Researcher: The target is the phage gp6-like head-tail connector protein from Staphylococcaceae: MSVSLIEMKQYLLVDGTHQDNVIQSLIDASEAELQGSGVRKMTEGDELYPLYKLAIQILVSRRFEDRGQVEKANVNLDYLLSKLAMNRGEDSETIQQTE

The starting minibinder, 94 residues long, is: SKRRKEFKEVIKEAKKLRPRLNKKDPDLGNDFVFLVFLNAALVESGIDDPKIFKTIDKALEKRIKKAEKLFGKNSSEYKEMVSIIKRNIEVRDQ

Predicted structure:
């Protein structure tokens, strides 16, 4: 699985385990939607894998926002993008904002 | 909606170009379509982060240079790729 439940919960700023099944289902559906849009499945060996993970997180966030969790997702996107920049050797150190 | 329709058209063109790019490099066409898609997805999600768009644009520049080496500047593949990337950015920036 490209994006773990824990990573996705941190991205969404979701506490507790009440929505774990829903979030996991959204992760699976979002990766399938991405691939159905003509994007090949990527793995850790691919140069663009960090961006591929970001794409999945965006799609999950969109569907989760439709369920009413909008504002926290935007804050965490900047954190994840900083992590992606770090994988390219740029400064992306950030402080964890959840729990 | 007009912008979303324009992105759909750009993505469709990128998908049509993909098998031609992949003839010389199986990852080139796949990565191109992905980066074009991701640019649209970010814009449609309301994300306005210059750092991530710069990252996408740099990844596309790398692939333009690869297409130039593989197909040549006068090839339809290279010219179509550049045209699609230019339209993708124009739709993003209005």
């Amino acid at each position: 699985m490209s994006v773990s439940l824990i990573e996705m919960k941190q991205y969404l700023l979701v506490d507790g385990t009440h929505q774990d099944n829903v979030i996991q289902s959204l992760i699976d559906a979002s990766e399938a939607e991405l691939q159905g849009s003509g994007v090949r499945k990527m793995t850790e060996g691919d140069e663009l894998y960090p961006l591929y993970k970001l794409a999945i997180q965006i799609l999950v966030s969109r569907r989760f926002e439709d369920r009413g969790q909008v504002e926290k997702a935007n804050v965490n996107l900047d954190y994840l993008l900083s992590k992606l920049a770090m994988n390219r050797g740029e400064d992306s150190e950030t402080i964890q904002q959840t729990e | 909606s007009k912008r979303r329709k324009e992105f759909k058209e750009v993505i469709k063109e990128a998908k049509k170009l993909r098998p031609r790019l992949n003839k010389k490099d199986p990852d080139l066409g796949n990565d191109f379509v992905f980066l074009v898609f991701l640019n649209a997805a970010l814009v449609e999600s309301g994300i306005d982060d210059p750092k991530i768009f710069k990252t996408i644009d740099k990844a596309l520049e790398k692939r333009i240079k690869k297409a130039e080496k593989l197909f040549g500047k006068n090839s339809s593949e290279y010219k179509e790729m550049v045209s699609i990337i230019k339209r993708n950015i124009e739709v993003r920036d209005q």

Where do they meet?

Modeller: Mainly, binder helices 2 and 3 cover a nonpolar target patch that includes Val39, Met42, Leu48, Leu51, Tyr52, Ala55 and Ile58, with the charged Arg40 and Glu47 alongside. All structures and changes in binding here are predictions, not measurements. Each mutant is built on, and compared with, the best design so far, called the template.

Researcher: What does K15E/L35N do? Lys15 in helix 1 grazes target Ser37, and Leu35 in helix 2 rests on target Leu48.

Modeller: The mutant is far inferior by the score and has no reliable pose. Replacing a nonpolar contact with a polar amide may be costly, but the charge reversal could also matter.

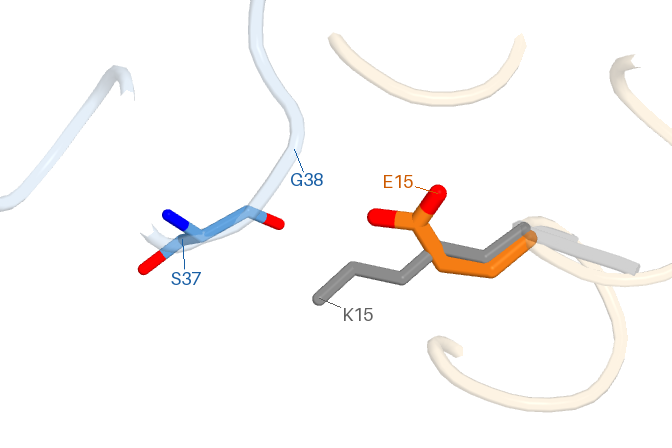
K15E overlaid on the template's pose, with the old side chain gray, the new one orange, and target Ser37 and Gly38 blue. The close-ups each come from a single predicted structure, whose polar contacts are dashed; the discussion ignores those that don't recur across predictions.

Researcher: And L35F/L42Y/I47M/D49N? Binder Leu35 meets target Leu48, binder Leu42 and Ile47 share target Ile58, and binder Asp49 has no steady partner.

Modeller: By the score it is far inferior, with no dependable placement. The larger rings may fit poorly where the leucines sat, though no swap is isolated.

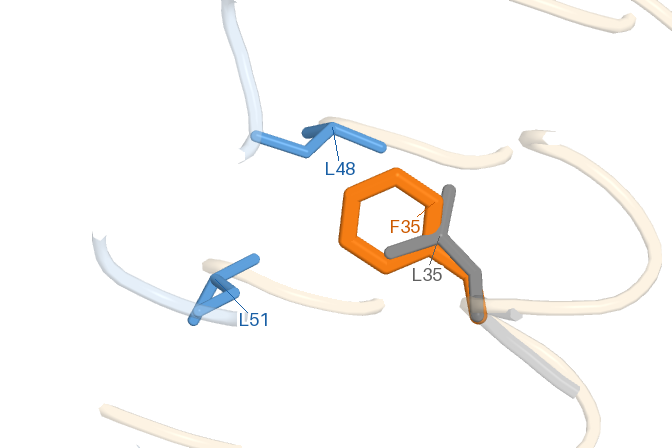
L35F overlaid on the template's pose, near target Leu48 and Leu51.

Researcher: What about K15Q/R18Y/D31W/T55E? Binder Lys15 and Arg18 brush target Ser37 and Gly38. Binder Asp31 pairs with target Arg40 and touches Leu48, while binder Thr55 meets target Leu51.

Modeller: It comes out far inferior, in a shifted pose. Gln15 hydrogen-bonds to target Ser37's backbone, and Tyr18 stays marginal. Trp31 lies against target Met42, Asp46 and Leu48, while Glu55 reaches target Leu81, Leu84 and Arg88. Losing the Arg40 salt bridge and putting charge beside Leu51 are plausible costs.

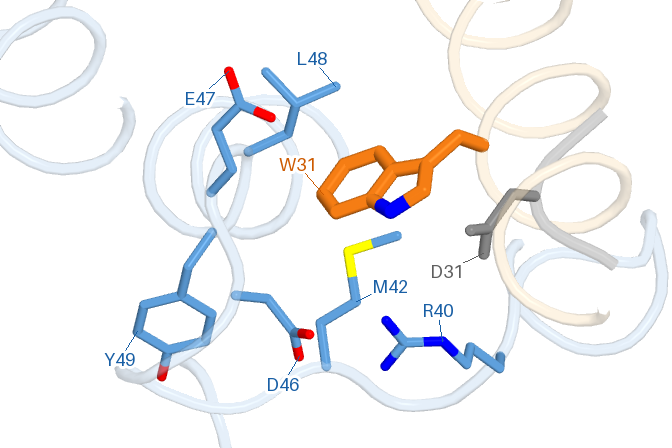
D31W among target Arg40, Met42, Asp46 and Leu48.

Researcher: How does K15F/L35F/F37E/K62T fare? Besides the contacts with target Ser37 and Leu48, it involves binder Phe37, against target Leu34, and binder Lys62, paired with target Glu47.

Modeller: Far inferior by the score, without a trustworthy pose. I would suspect the carboxylate placed against a leucine, or the removed salt bridge, but cannot separate the swaps.

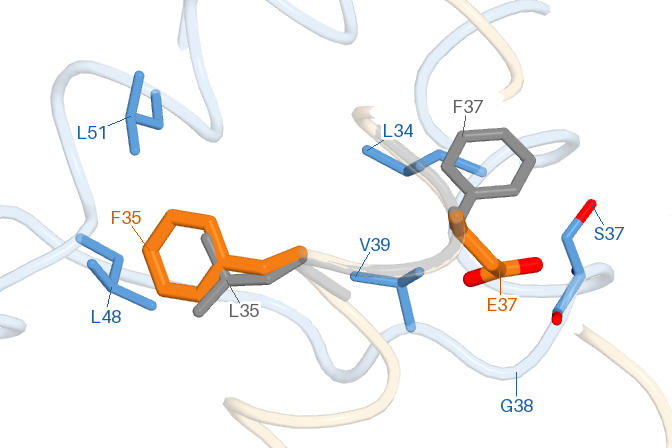
F37E and L35F overlaid on the template's pose, near target Leu34, Val39, Leu48 and Leu51.

Researcher: Take I47V alone. Ile47, in a binder loop, leans on target Ile58.

Modeller: The score is about level, so the template stays. Val47 has no lasting contact, but the binder shifts, settling Lys15 against target Ser37 and hydrogen-bonding its Ala41 backbone to target Arg62. Those gains may offset the loss.

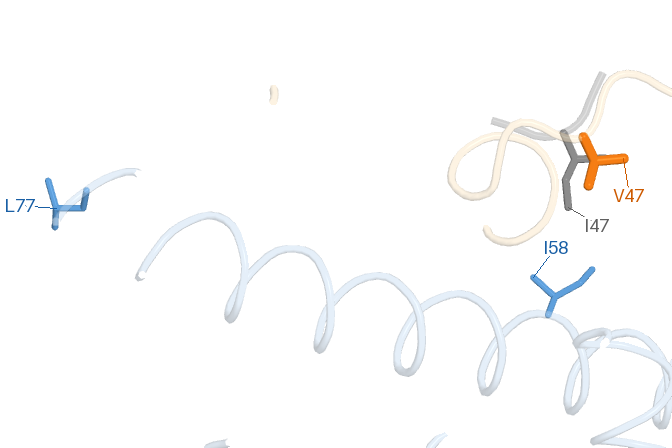
I47V beside target Ile58 and Leu77.

Researcher: And F34I/L42A? Phe34 in helix 2 nestles among target Val39, Met42, Leu48, Leu51, Tyr52 and Ala55, and binder Leu42 covers target Ile58.

Modeller: That pair is far inferior by the score. The pose moves, Ile34 retains only target Val39, Met42 and Tyr52, and Ala42 hardly reaches Ile58. Both smaller side chains probably leave nonpolar surface poorly covered.

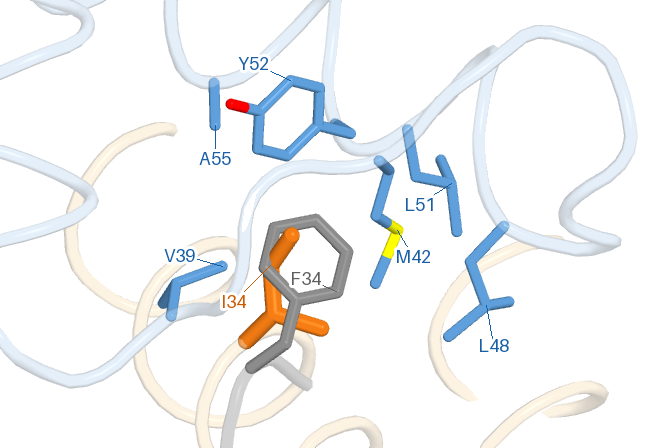
F34I amid target Val39, Met42, Leu48, Leu51, Tyr52 and Ala55.

Researcher: What of R18G? Binder Arg18 only skims target Gly38.

Modeller: The score hardly changes, and the swap is not kept. Gly18 makes no steady contact, and binder Thr55 leaves target Leu51. The arginine seems to contribute little.

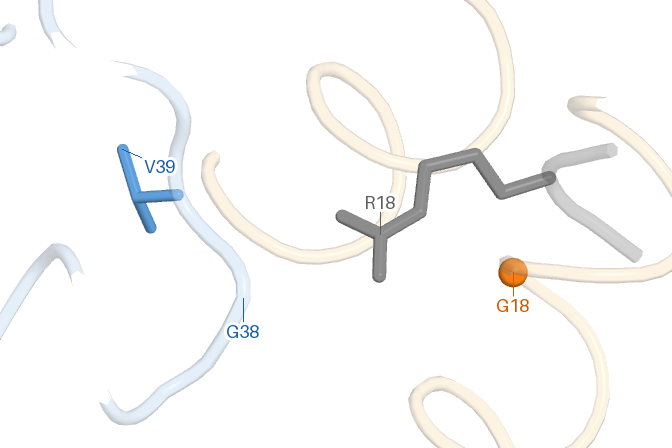
R18G near target Gly38 and Val39.

Researcher: What happens with D27E/R63L? Binder Asp27 forms a salt bridge with target Arg40. Arg63, in binder helix 3, forms one with target Glu47 and touches Leu48.

Modeller: The mutant is inferior by the score. Glu27 touches Arg40 without the bridge, and Leu63 finds no stable partner. Charge pairing probably matters here and depends on side-chain length too, though either swap could be responsible.

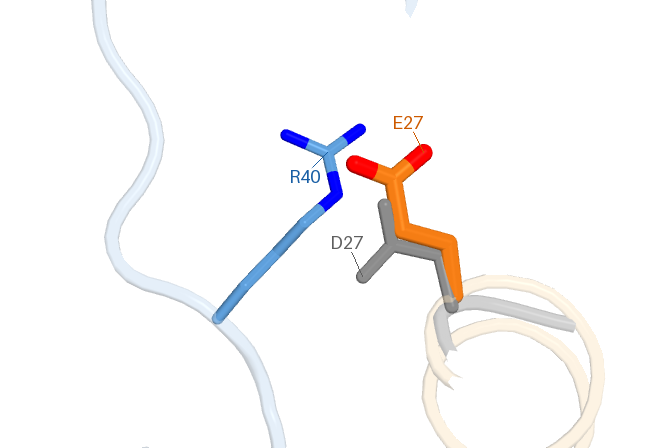
D27E beside target Arg40, with the old binder overlaid on the new pose.

Researcher: And F34I alone, replacing the ring that sits between target Val39, Leu51 and their neighbours?

Modeller: Far inferior by the score, so this swap is damaging even without L42A. Ile34 holds only target Val39 and Tyr52. In the shifted pose, binder Asp31 loses its bridge to target Arg40, and new packing on target Ser37 and Leu54 apparently cannot compensate. In this template, the ring may help position helix 2.

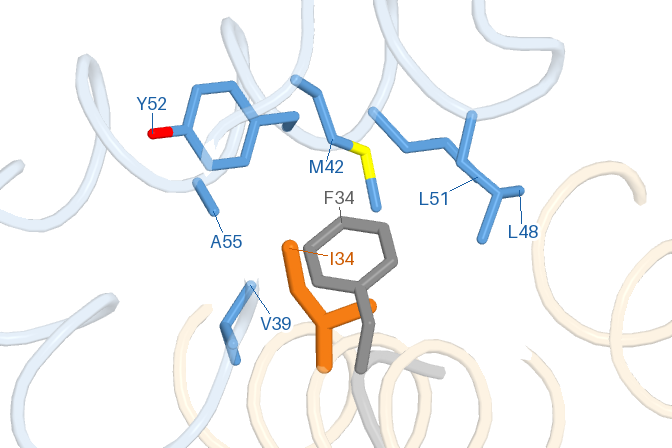
F34I with target Val39, Met42, Leu48, Leu51, Tyr52 and Ala55.

Researcher: How about I47W, enlarging the loop residue that touches target Ile58?

Modeller: It roughly ties with the template, which stays. The binder shifts, and Trp47 lies on target Leu54 instead. Together with valine's result, this suggests the loop accepts nonpolar residues of quite different sizes.

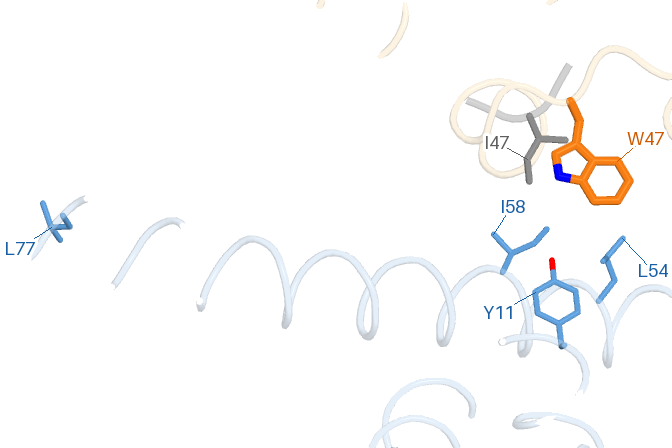
I47W near target Tyr11, Leu54, Ile58 and Leu77.

Researcher: What does K15Q/A59N give? Binder Lys15 and Ala59 lightly touch target Ser37 and Leu48, respectively.

Modeller: It is superior by the score and becomes the template. Gln15 rests against target Leu84 and hydrogen-bonds to its backbone, and Asn59 in helix 3 contacts Leu48, although binder Arg63 loses its bridge to target Glu47. Glutamine's amide suits exposed backbone, but either swap could supply the gain.

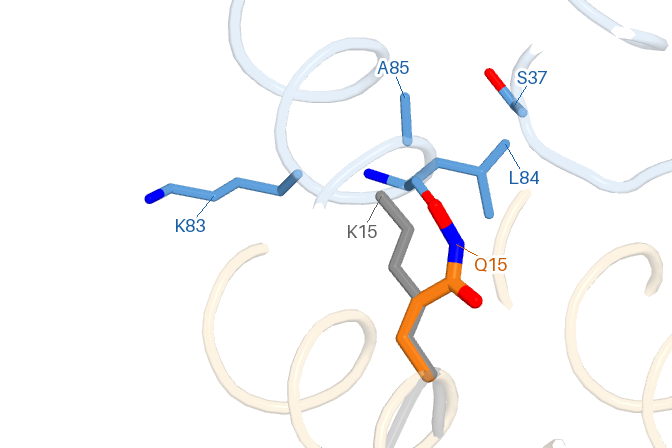
K15Q near target Ser37 and Leu84, with the old binder overlaid on the new pose.

Researcher: And R18M/F37I/S45D/I56R? Binder Arg18 now hydrogen-bonds to target Ser37's backbone, and Phe37 meets target Leu81 and Leu84. Binder Ser45 grazes target Ile58 and Arg62, and binder Ile56 touches target Leu51.

Modeller: About even by the score, so none is carried forward. With the pose altered, Met18 meets target Gly38 and Asp45 meets Ile58, while Ile37 and Arg56 make only faint contact. Binder Gln15, Asn30 and Phe34 pick up target Ser37, Arg40 and Leu48, respectively, perhaps balancing the lost packing.

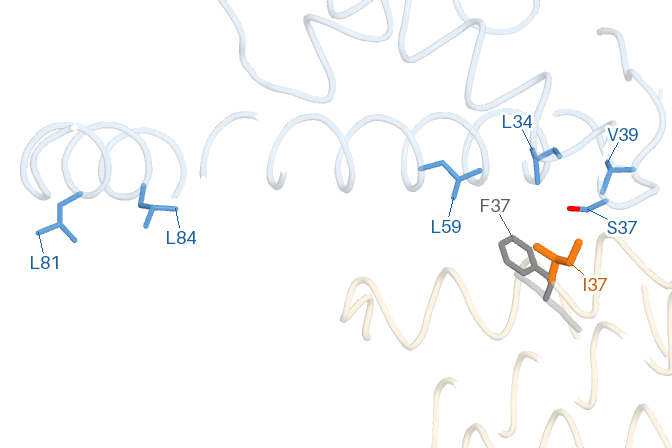
F37I with target Leu34, Ser37, Val39, Leu81 and Leu84.

Researcher: What about N30S? Asn30 in helix 2 just brushes target Gly38.

Modeller: By the score this mutant is superior, and it takes over as template. Ser30 fits against target Arg40. As the binder resettles, its Gln15 bonds to target Ser37's backbone, its Phe34 gains target Leu48 and its Phe37 gains target Leu34, though its Ile56 leaves target Leu51. The shorter side chain may let helix 2 sit better against the target loop.

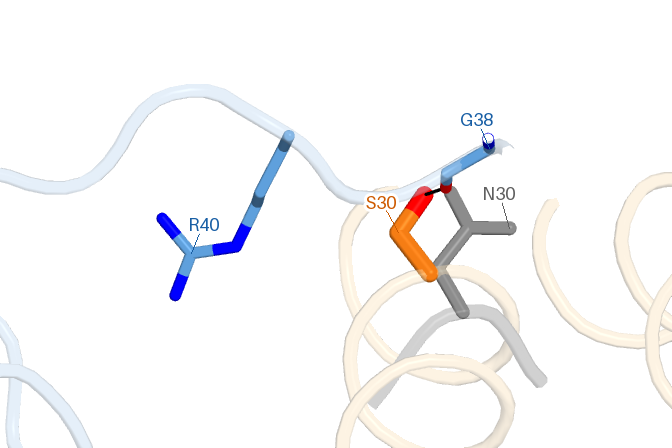
N30S beside target Gly38 and Arg40.

Researcher: How does E44D/S45D/N59G/K86E do? Binder Glu44 skims target Arg62, and Ser45 hydrogen-bonds to it. Binder Asn59 touches target Leu48, while Lys86 in helix 4 has no steady contact.

Modeller: It is superior by the score, and all these swaps enter the template. Asp45 makes a salt bridge with Arg62, Asp44 remains marginal, and Gly59 and Glu86 lack stable partners. The bridge is a plausible cause, but S45D is not isolated and also appeared in a mutant that only tied.

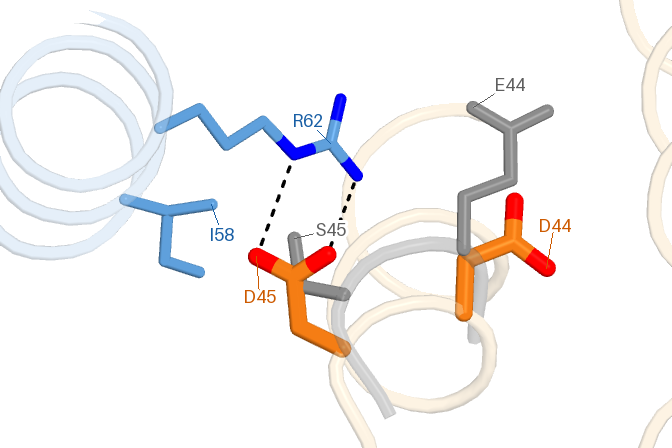
S45D and E44D near target Ile58 and Arg62.

Researcher: And I52Y? Ile52 in binder helix 3 sits against target Leu54.

Modeller: That one is inferior by the score. Tyr52 still meets Leu54, while binder Phe37 loses target Leu59 and binder Asp44 gains a bridge to target Arg62. These mixed changes do not clearly explain the drop.

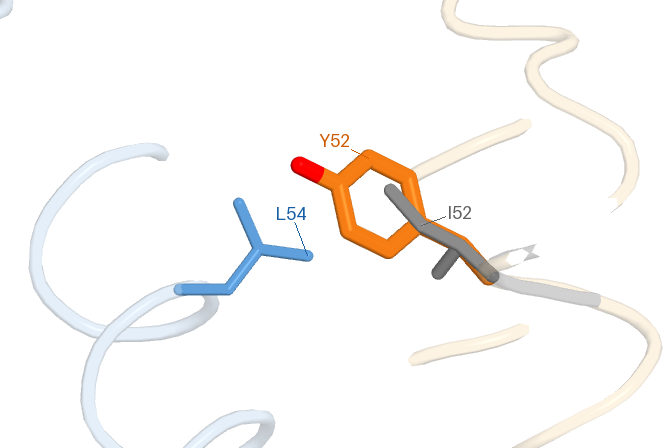
I52Y beside target Leu54, with the old binder overlaid on the new pose.

Researcher: What does F34V do? Binder Phe34 currently contacts target Val39, Met42, Leu48, Leu51, Tyr52 and Ala55.

Modeller: It is about level by the score, and the template stays. Val34 keeps only Val39. Binder Ser30 and Val33 also reach Val39, though Ser30 loses its bond to target Gly38, and binder Phe37 trades target Leu34 for Ala55. Neighbours and the retained swaps may cushion the ring's loss, but isoleucine was tried on a different template, so the contrast remains unresolved.

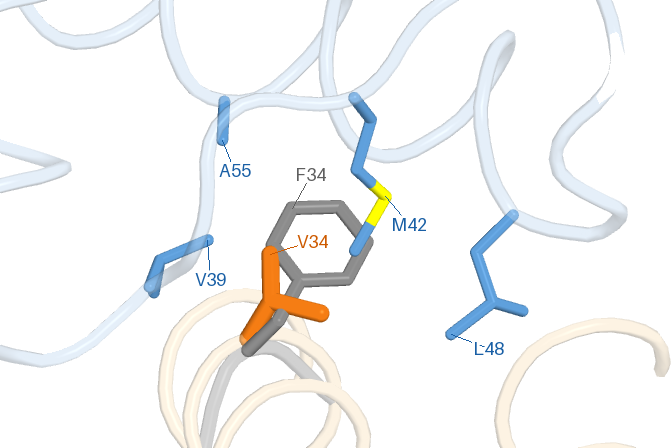
F34V near target Val39, Met42, Leu48 and Ala55, with the old binder overlaid on the new pose.

Researcher: Which design is best overall?

Modeller: The one carrying K15Q/N30S/E44D/S45D/A59G/K86E, far superior to the start by the score and with a confidently predicted interface: SKRRKEFKEVIKEAQKLRPRLNKKDPDLGSDFVFLVFLNAALVDDGIDDPKIFKTIDKGLEKRIKKAEKLFGKNSSEYKEMVSIIERNIEVRDQ

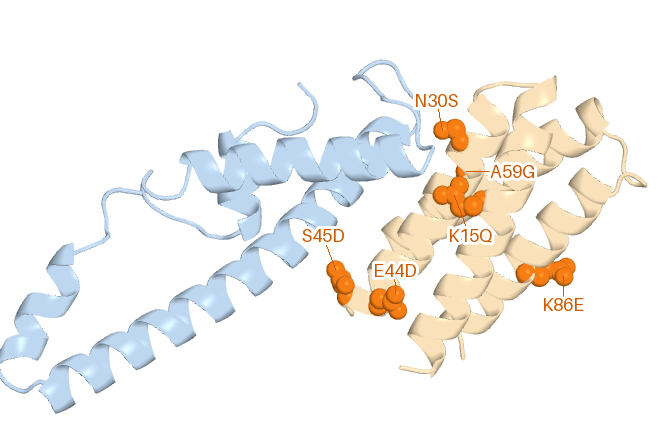
The final complex, with the target pale blue, the binder pale orange, and side chains differing from the start as orange spheres.

Researcher: So what does this target want from a binder?

Modeller: The predictions favor a nonpolar centre: binder Phe34, Leu35, Phe37, Leu38 and Leu42 along helix 2, with Ile52 against target Leu54. Around it they favor complementary charges, with binder Asp27 and Asp31 facing target Arg40, binder Asp45 facing target Arg62, and binder Lys62 and Arg63 facing target Glu47. The target's backbone from Ser37 to Arg40 takes hydrogen bonds from binder Gln15 and the small Ser30, and N30S is the only swap shown to help by itself.

Binder positions 18 and 47 look tolerant, whereas shrinking Phe34 is risky, although valine is accepted in the final template. The predictions disfavor tyrosine at binder position 52. Less certainly, because the swaps came in groups, they argue against breaking the Arg40 salt bridges or putting polar or oversized side chains into the nonpolar centre.